# Side-chain requirements for a minibinder against a Nocardia DinB-like protein

A surface that mixes hydrophobic side chains with lysines and arginines poses a double problem: a binder must exclude water from the former while leaving the latter solvated or paired with opposite charge. The largely helical site considered here, on a DinB-like domain-containing protein from Nocardia, is such a surface. All structures and effects on binding below come from computation rather than experiment.

The target sequence is: MSHPRVDRDALAADLERARTDFHQLLNTTGSDEWKALSNGTRWTNEELLFHMVFGYMIVQKLLILRRVLARLPAGVGRANARFLNTATVPFDWVNFHGSRVAARVYNRRRMGAKMDRVIASLQRSLRSESEANFALAMPYPNRWDPYFQDSMTLADMYRYPGRHYDHHRLQLTTTGARER

The starting binder, with 68 residues and three helices, is: MSFAEFVLVLILIAIEMKEDLDNDPDTDDSETAYEGQRLFAKRVAALATGEGLEEAVRQIDEHVEATR

Predicted starting complex, target first:
Amino acid sequence: MSHPRVDRDALAADLERARTDFHQLLNTTGSDEWKALSNGTRWTNEELLFHMVFGYMIVQKLLILRRVLARLPAGVGRANARFLNTATVPFDWVNFHGSRVAARVYNRRRMGAKMDRVIASLQRSLRSESEANFALAMPYPNRWDPYFQDSMTLADMYRYPGRHYDHHRLQLTTTGARER
Amino acid sequence: MSFAEFVLVLILIAIEMKEDLDNDPDTDDSETAYEGQRLFAKRVAALATGEGLEEAVRQIDEHVEATR
Repeated sequence: MSHPRVDRDALAADLERARTDFHQLLNTTGSDEWKALSNGTRWTNEELLFHMVFGYMIVQKLLILRRVLARLPAGVGRANARFLNTATVPFDWVNFHGSRVAARVYNRRRMGAKMDRVIASLQRSLRSESEANFALAMPYPNRWDPYFQDSMTLADMYRYPGRHYDHHRLQLTTTGARER
Repeated sequence: MSFAEFVLVLILIAIEMKEDLDNDPDTDDSETAYEGQRLFAKRVAALATGEGLEEAVRQIDEHVEATR
């Protein structure tokens, strides 16, 4: 028990930081900047802004599935991670086509409210986690994002979407994002 | 996360998109938004087959390019 306690307050603060920052980005995006291309992607700024929310949505759903899948044999997760690390096409689909069409649902009008709802859901989930569960690890593909690890603890899962958010934030070409 | 878990995550998101739109009482762009949801769900189904993935990507690319 001499390990540092997982700091739930720090995890919660990071979730809230992203939510607050997201609204600042939305409020400072000029009307002509929404459809302008982002830097280093094939998305407009609107599509990229939604993609920054999408990472939180994926983790939210994965946490739900983890509770269901906790009853599976441990080997199933490890075998699947190897397979995903060699399979590129589904991740290219998500990174380009999934976010593009989903941004029609969660466009400039709806994405702010969606960010609020997904962050609130993750905050509730975080408050309900047992301390023992934070150390549980499951293999993940490391090709998804430069911040992915071969194995991620539950605490790592709560941290990942903020790192994904910050990575993509650098690709926005809106005036507000360039000023930090 | 396995490929199957990933597809399941996307299915859950597609369902949530529809519920979010159904519960939005004041949407001026509902036709465009529901089309986006349907396309997302259709492409997730194609991803699950594997064989439909490349065709779905091509069709989405052509449609999006033509309407931009």

Replacements are always made in the binder. Each variant is built on and compared with the baseline, the best design up to that point, and its replacements are carried forward only if predicted binding improves.

## The amino terminus, the first helix and its neighbours

The binder is changed by S2L, with no net effect on predicted binding. Its Ser2 lies against target Asn80, whereas leucine meets target Ala81, and the binder settles differently, giving up contact with target Phe83, Pro90 and Val94. The added hydrophobic surface seems to trade contacts without profit.

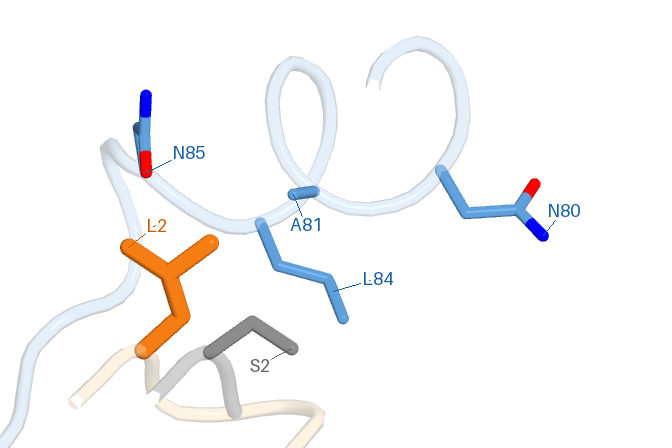
S2L, with the old side chain in gray, the new one in orange, and target Asn80, Ala81, Leu84 and Asn85 in blue. These views use one predicted model apiece and draw its polar contacts as dashes; the text counts only contacts that most of the models share.

In the model, the D20E variant looks like neither a better nor a worse binder than the baseline. Binder Asp20 hydrogen-bonds to target Tyr106 and forms salt bridges with target Lys114 and Arg117. Glutamate, one methylene longer, keeps only the Arg117 bridge and rests against target Tyr106 and Arg110. This basic patch appears to accept either acid.

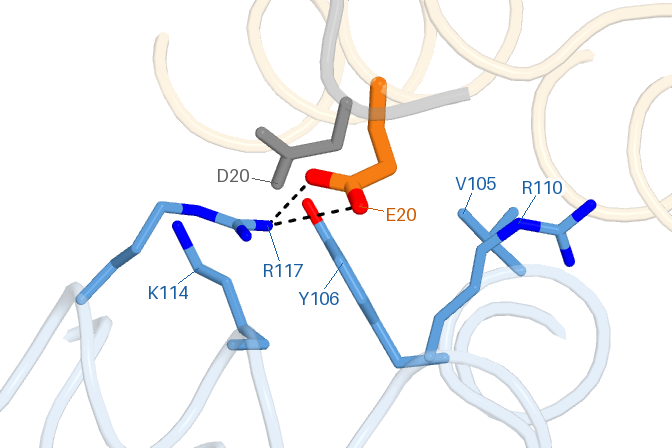
D20E among target Val105, Tyr106, Arg110, Lys114 and Arg117.

By computation, the combination of E5D, L8Y and E65R appears neutral. Binder position 5 leaves target Leu69 for Leu65 and a salt bridge with Arg82, while the new tyrosine leans on target Leu65, which leucine only grazes. Binder position 65 has no lasting contact with either charge. The binder also moves, separating its Phe3 from target Phe83 and Leu84, which may offset the gains.

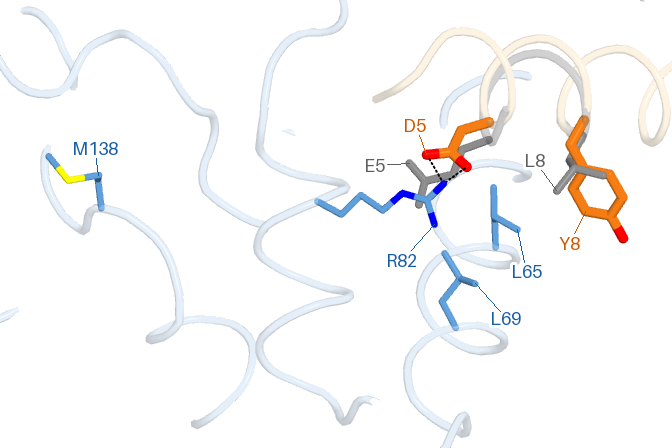
E5D and L8Y with target Leu65, Leu69, Arg82 and Met138.

The M17R, R43I and I60T variant is predicted to bind the target far worse, and its placement is too uncertain to yield contacts. In the baseline, binder Met17 nestles against target Ala102, Val105 and Tyr106, binder Arg43 lies on target Trp93, and binder Ile60 has no steady partner on the target. Putting a charge into the methionine's largely nonpolar niche is a plausible cause, although no replacement is tested alone.

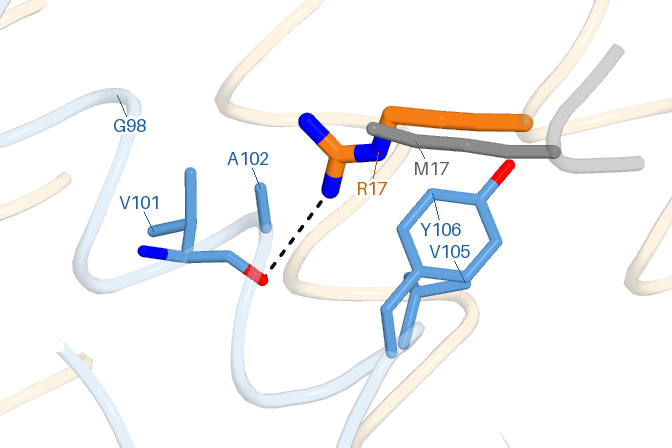
M17R with target Gly98, Val101, Ala102, Val105 and Tyr106.

The replacement S2I brings no net change in expected binding. Isoleucine loses the serine's contact with target Asn80 and finds no other, while the binder repositions so that its Leu47 and Ala56 reach target Trp93. Together with S2L, this suggests that position 2 has little use for an aliphatic side chain.

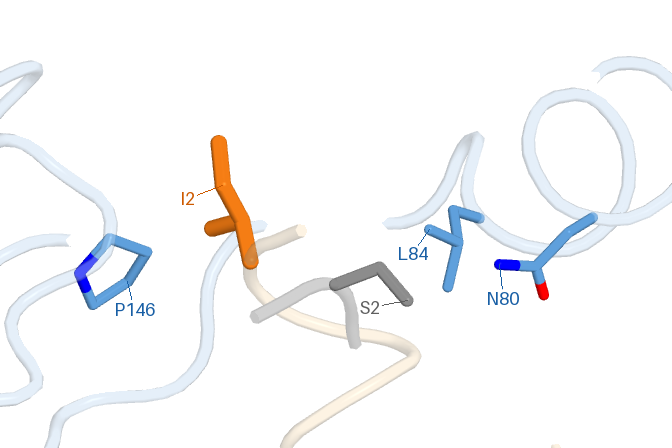
S2I with target Asn80, Leu84 and Pro146.

The L21I variant looks equivalent to the baseline in predicted binding. Binder Leu21 touches target Val105 and Arg110, while isoleucine, which branches nearer the backbone, keeps only Val105 as the binder adjusts its position. The contact with Arg110 therefore seems dispensable.

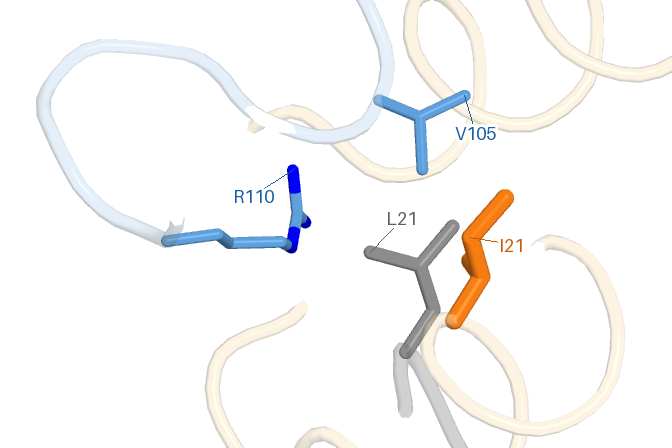
L21I beside target Val105 and Arg110.

According to the calculation, V9Y appears to compromise binding. Binder Val9 fits among target Ile58, Lys61 and Leu62, and tyrosine keeps these neighbours and adds Leu65. The binder is displaced, however, with its Phe3 leaving target Phe83 and its Phe40 leaving target Phe54. The ring is probably too large for this position, gaining local contact at the expense of the wider fit.

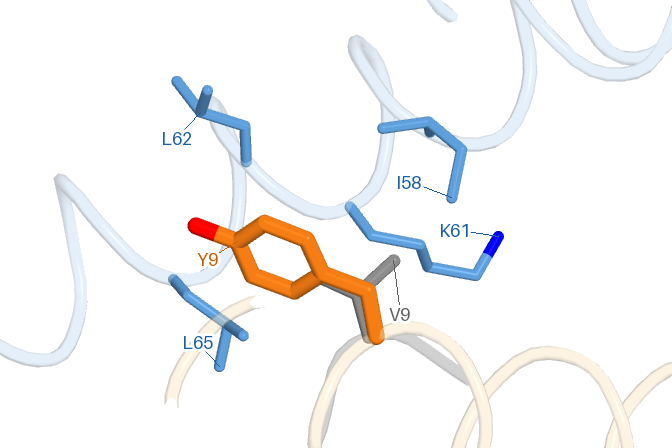
V9Y with target Ile58, Lys61, Leu62 and Leu65.

## The middle of the interface and its basic rim

The A33F variant is expected to bind the target far worse. Binder Ala33 only brushes target Arg104, Val105 and Arg110. Phenylalanine presses on Val105, and the binder takes a new position in which its Leu21 loses target Arg110 and its distant Phe3 loses target Phe83 and Leu84. A rigid ring here may act as a wedge between the proteins.

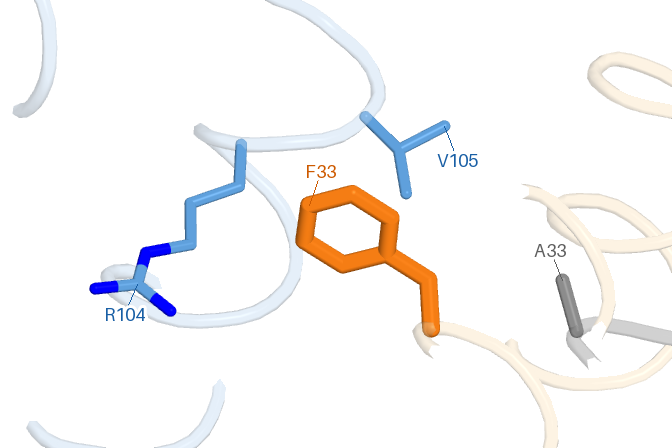
A33F near target Arg104 and Val105, with the old binder superimposed on the new pose.

The binder is changed by E16D, and predicted binding stays level. Aspartate preserves the glutamate's salt bridges with target Lys61 and Lys114, while elsewhere binder Asp28 gains one with target Arg109. Flexible lysines can presumably follow a shorter acid, so charge seems to matter more here than reach.

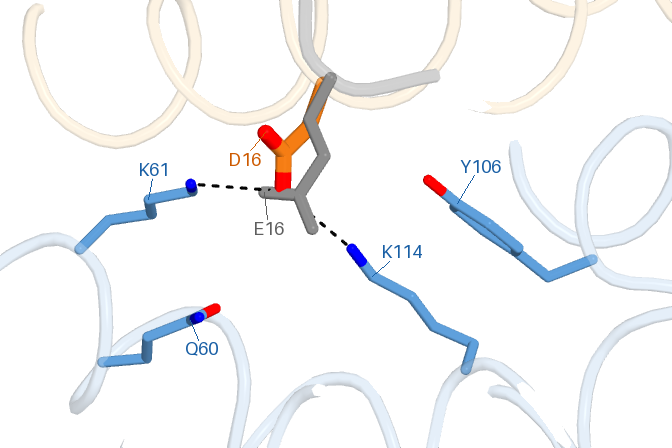
E16D with target Gln60, Lys61, Tyr106 and Lys114.

As modelled, the I13D variant looks like a far worse binder than the baseline. Binder Ile13 sits among target Phe54, Met57, Ile58 and Lys61, whereas with aspartate no reliable bound arrangement emerges. The likely reason is that hydrophobic contact is lost and a carboxylate must shed its water in mostly nonpolar surroundings, a cost that the nearby lysine does not appear to repay.

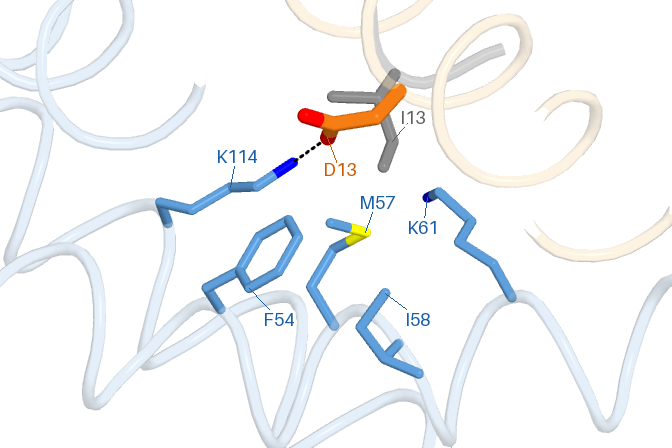
I13D with target Phe54, Met57, Ile58, Lys61 and Lys114.

## Along the target helix from Phe91 to Val105

In the calculation, H63F appears to boost binding, and this variant becomes the baseline. Binder His63 makes no lasting contact, but phenylalanine lies against target Val101 and Arg104. More of the third helix engages too: binder Ile60 reaches target Val101, and the backbone of binder Val64 hydrogen-bonds to target Arg104, although some contacts on the other helices lapse. A nonpolar ring suits both a valine and the flat face of an arginine, and may thereby anchor this helix.

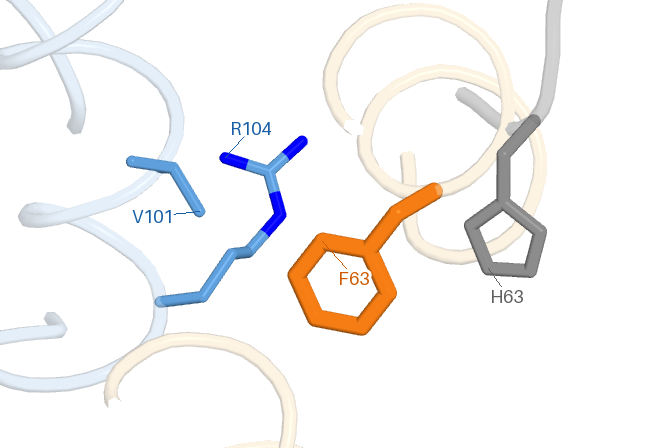
H63F beside target Val101 and Arg104, with the old binder superimposed on the new pose.

The F6Y, V9A and R43F variant is predicted to bind the target better, and all three replacements join H63F in the baseline. At binder position 6, tyrosine keeps target Phe91 and Val94, exchanges Trp144 for Ile58 and adds a hydrogen bond to Asn95. Binder Ala9 merely skims the residues that valine touches. Binder Phe43 gives up the arginine's hydrogen bond to the backbone of target Val94, but extends its contact from target Val94 and His97 to Trp93 and Gly98. The new hydrogen bond, reduced bulk and broader aromatic cover could each help, and their shares cannot be separated.

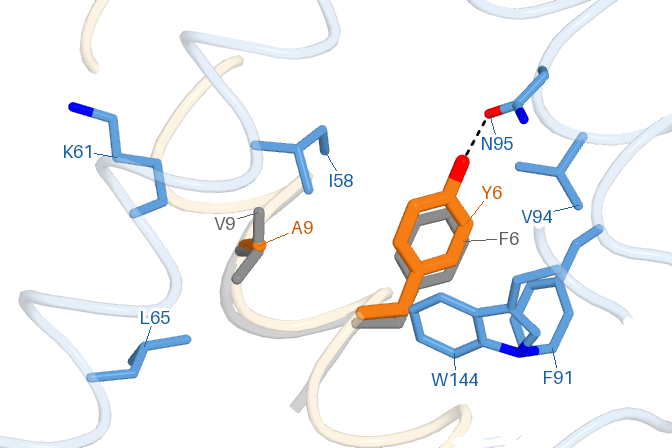
F6Y and V9A with target Ile58, Lys61, Leu65, Phe91, Val94, Asn95 and Trp144.

Changing the binder by L21V, T49S and F63Y has no net effect on computed binding. Binder Val21 hardly reaches target Val105 and loses Arg110, and binder Ser49 lacks the threonine's backbone hydrogen bond to target Asn85. Binder Tyr63 covers target Val101 and Arg104 as phenylalanine does, suggesting that either ring serves.

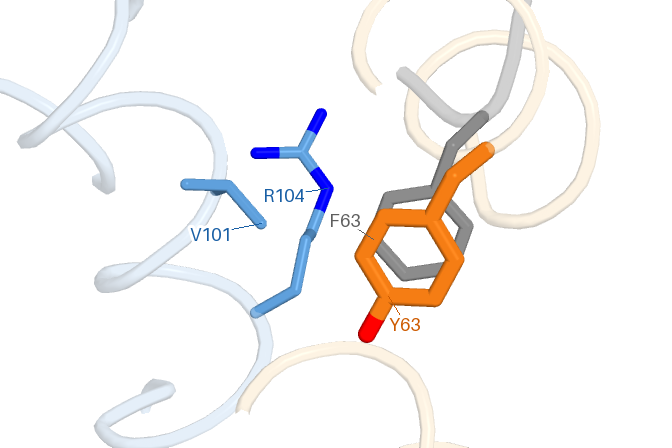
F63Y against target Val101 and Arg104.

The L53I variant looks no stronger or weaker than the baseline in the model. Both isomers rest on target Trp93, whose broad ring is apparently indifferent to where the side chain branches.

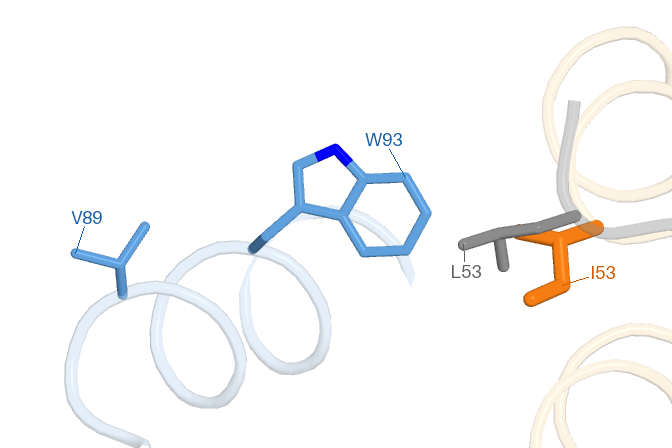
L53I with target Val89 and Trp93.

## The second helix and the ends of the first

By prediction, D20R, F40R and A48L together appear to compromise binding severely, and no trustworthy complex results. In the baseline, binder Asp20 pairs with target Lys114 and Arg117, binder Phe40 covers target Gly98, Val101 and Ala102, and binder Ala48 shares a backbone hydrogen bond with target Asn85. One new arginine would face like charges and the other a nonpolar patch. Either could explain the loss, and a contribution from the leucine cannot be excluded.

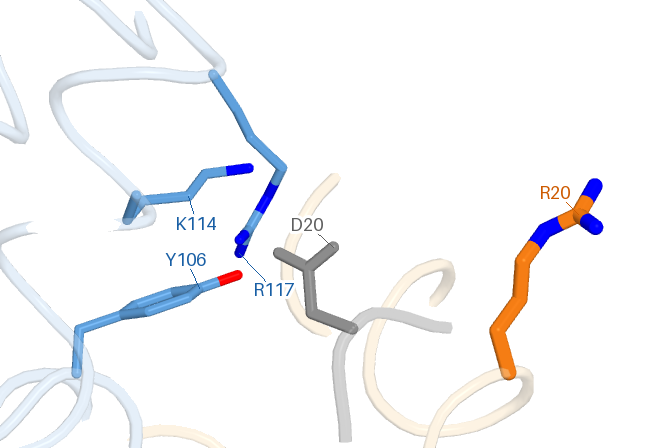
D20R near target Tyr106, Lys114 and Arg117, with the variant superimposed on the earlier design's pose.

The M1G, F3G and L12I variant is expected to bind the target about as well as the baseline. Binder position 1 trades contact with target Leu62 for a backbone hydrogen bond to target Pro139, and binder Ile12 keeps the leucine's partners, target Lys61 and Leu65. Binder Phe3 spans target Thr86, Ala87, Phe91 and Val94, whereas glycine scarcely reaches Thr86. Either that ring contributes less than its contacts imply, or the other replacements compensate.

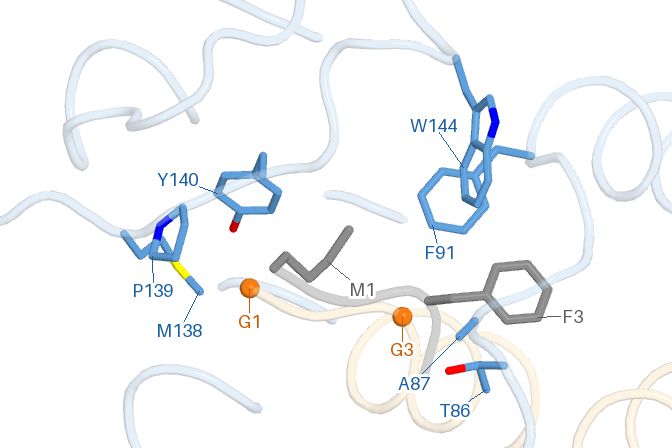
M1G and F3G with target Thr86, Ala87, Phe91, Met138, Pro139, Tyr140 and Trp144.

The binder is changed by A33E, and no net effect on binding is predicted. Where alanine makes only glancing contact, glutamate lies along target Val105 and Arg110 and hydrogen-bonds to target Asn107. Binder Thr27 and Asp28, however, lose interactions with the target's Arg109 and Arg110 pair, which may cancel the benefit. Unlike phenylalanine in the earlier baseline, a flexible acid is accommodated, so size alone is unlikely to govern this position.

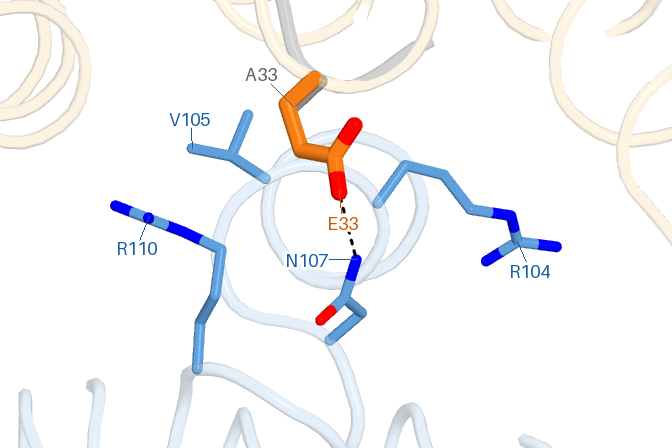
A33E with target Arg104, Val105, Asn107 and Arg110.

The M1Y, A9T and G36V variant looks, by computation, like a far worse binder than the baseline. Binder Tyr1 keeps the methionine's contact with target Leu62. Where alanine and glycine hardly meet the target, binder Thr9 now bears on target Lys61 and Leu62, and binder Val36 on target Val101, Arg104 and Val105. Meanwhile binder Phe63 loses target Val101, and binder Phe3 loses target Phe91. The branched side chains may prop the helices apart, but no single replacement can be blamed.

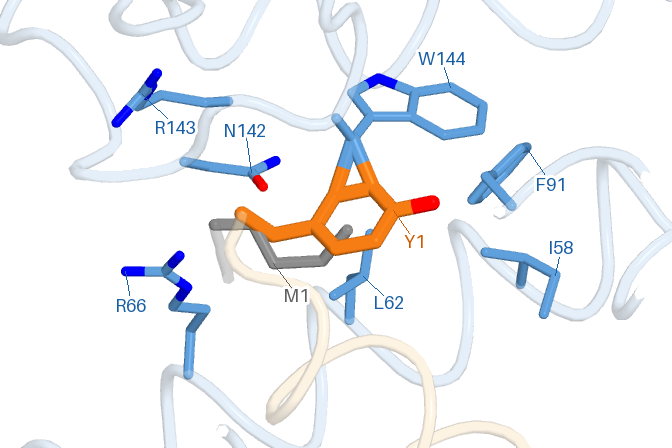
M1Y with target Ile58, Leu62, Arg66, Phe91, Asn142, Arg143 and Trp144.

## The interface as a whole

The best design carries F6Y, V9A, R43F and H63F. It is predicted to bind far better than the starting binder, and its interface is modelled with confidence.

Its sequence is: MSFAEYVLALILIAIEMKEDLDNDPDTDDSETAYEGQRLFAKFVAALATGEGLEEAVRQIDEFVEATR

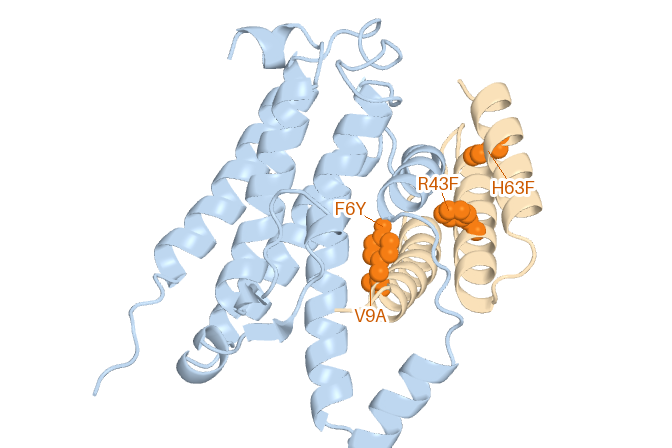
The final complex, with the target in pale blue, the binder in pale orange and the side chains that differ from the start as orange spheres.

The predictions favor a hydrophobic centre, with binder Ile13 against target Met57 and Ile58, and binder Met17 and Phe40 around target Ala102. Of these, only Ile13 is tested alone. They also favor aromatic cover along the target helix from Phe91 to Val105. The clearest case is phenylalanine at binder position 63, where tyrosine also seems acceptable, while binder Tyr6 and Phe43 are supported only jointly with Ala9.

At the rim, the favored designs keep acids at binder positions 16 and 20, either aspartate or glutamate, facing target Lys61, Lys114 and Arg117, and an acidic loop facing target Arg109 and Arg110. The binder's first three positions appear permissive, and its positions 12, 21 and 53 accept similar aliphatic residues.

The predictions disfavor charge in the hydrophobic centre, aromatic rings at binder positions 9 and 33 and, less certainly, a positive charge at position 20 or added bulk at positions 9 and 36. Where the helices approach closely, a small side chain appears the safer choice, even when a larger one would touch more of the target.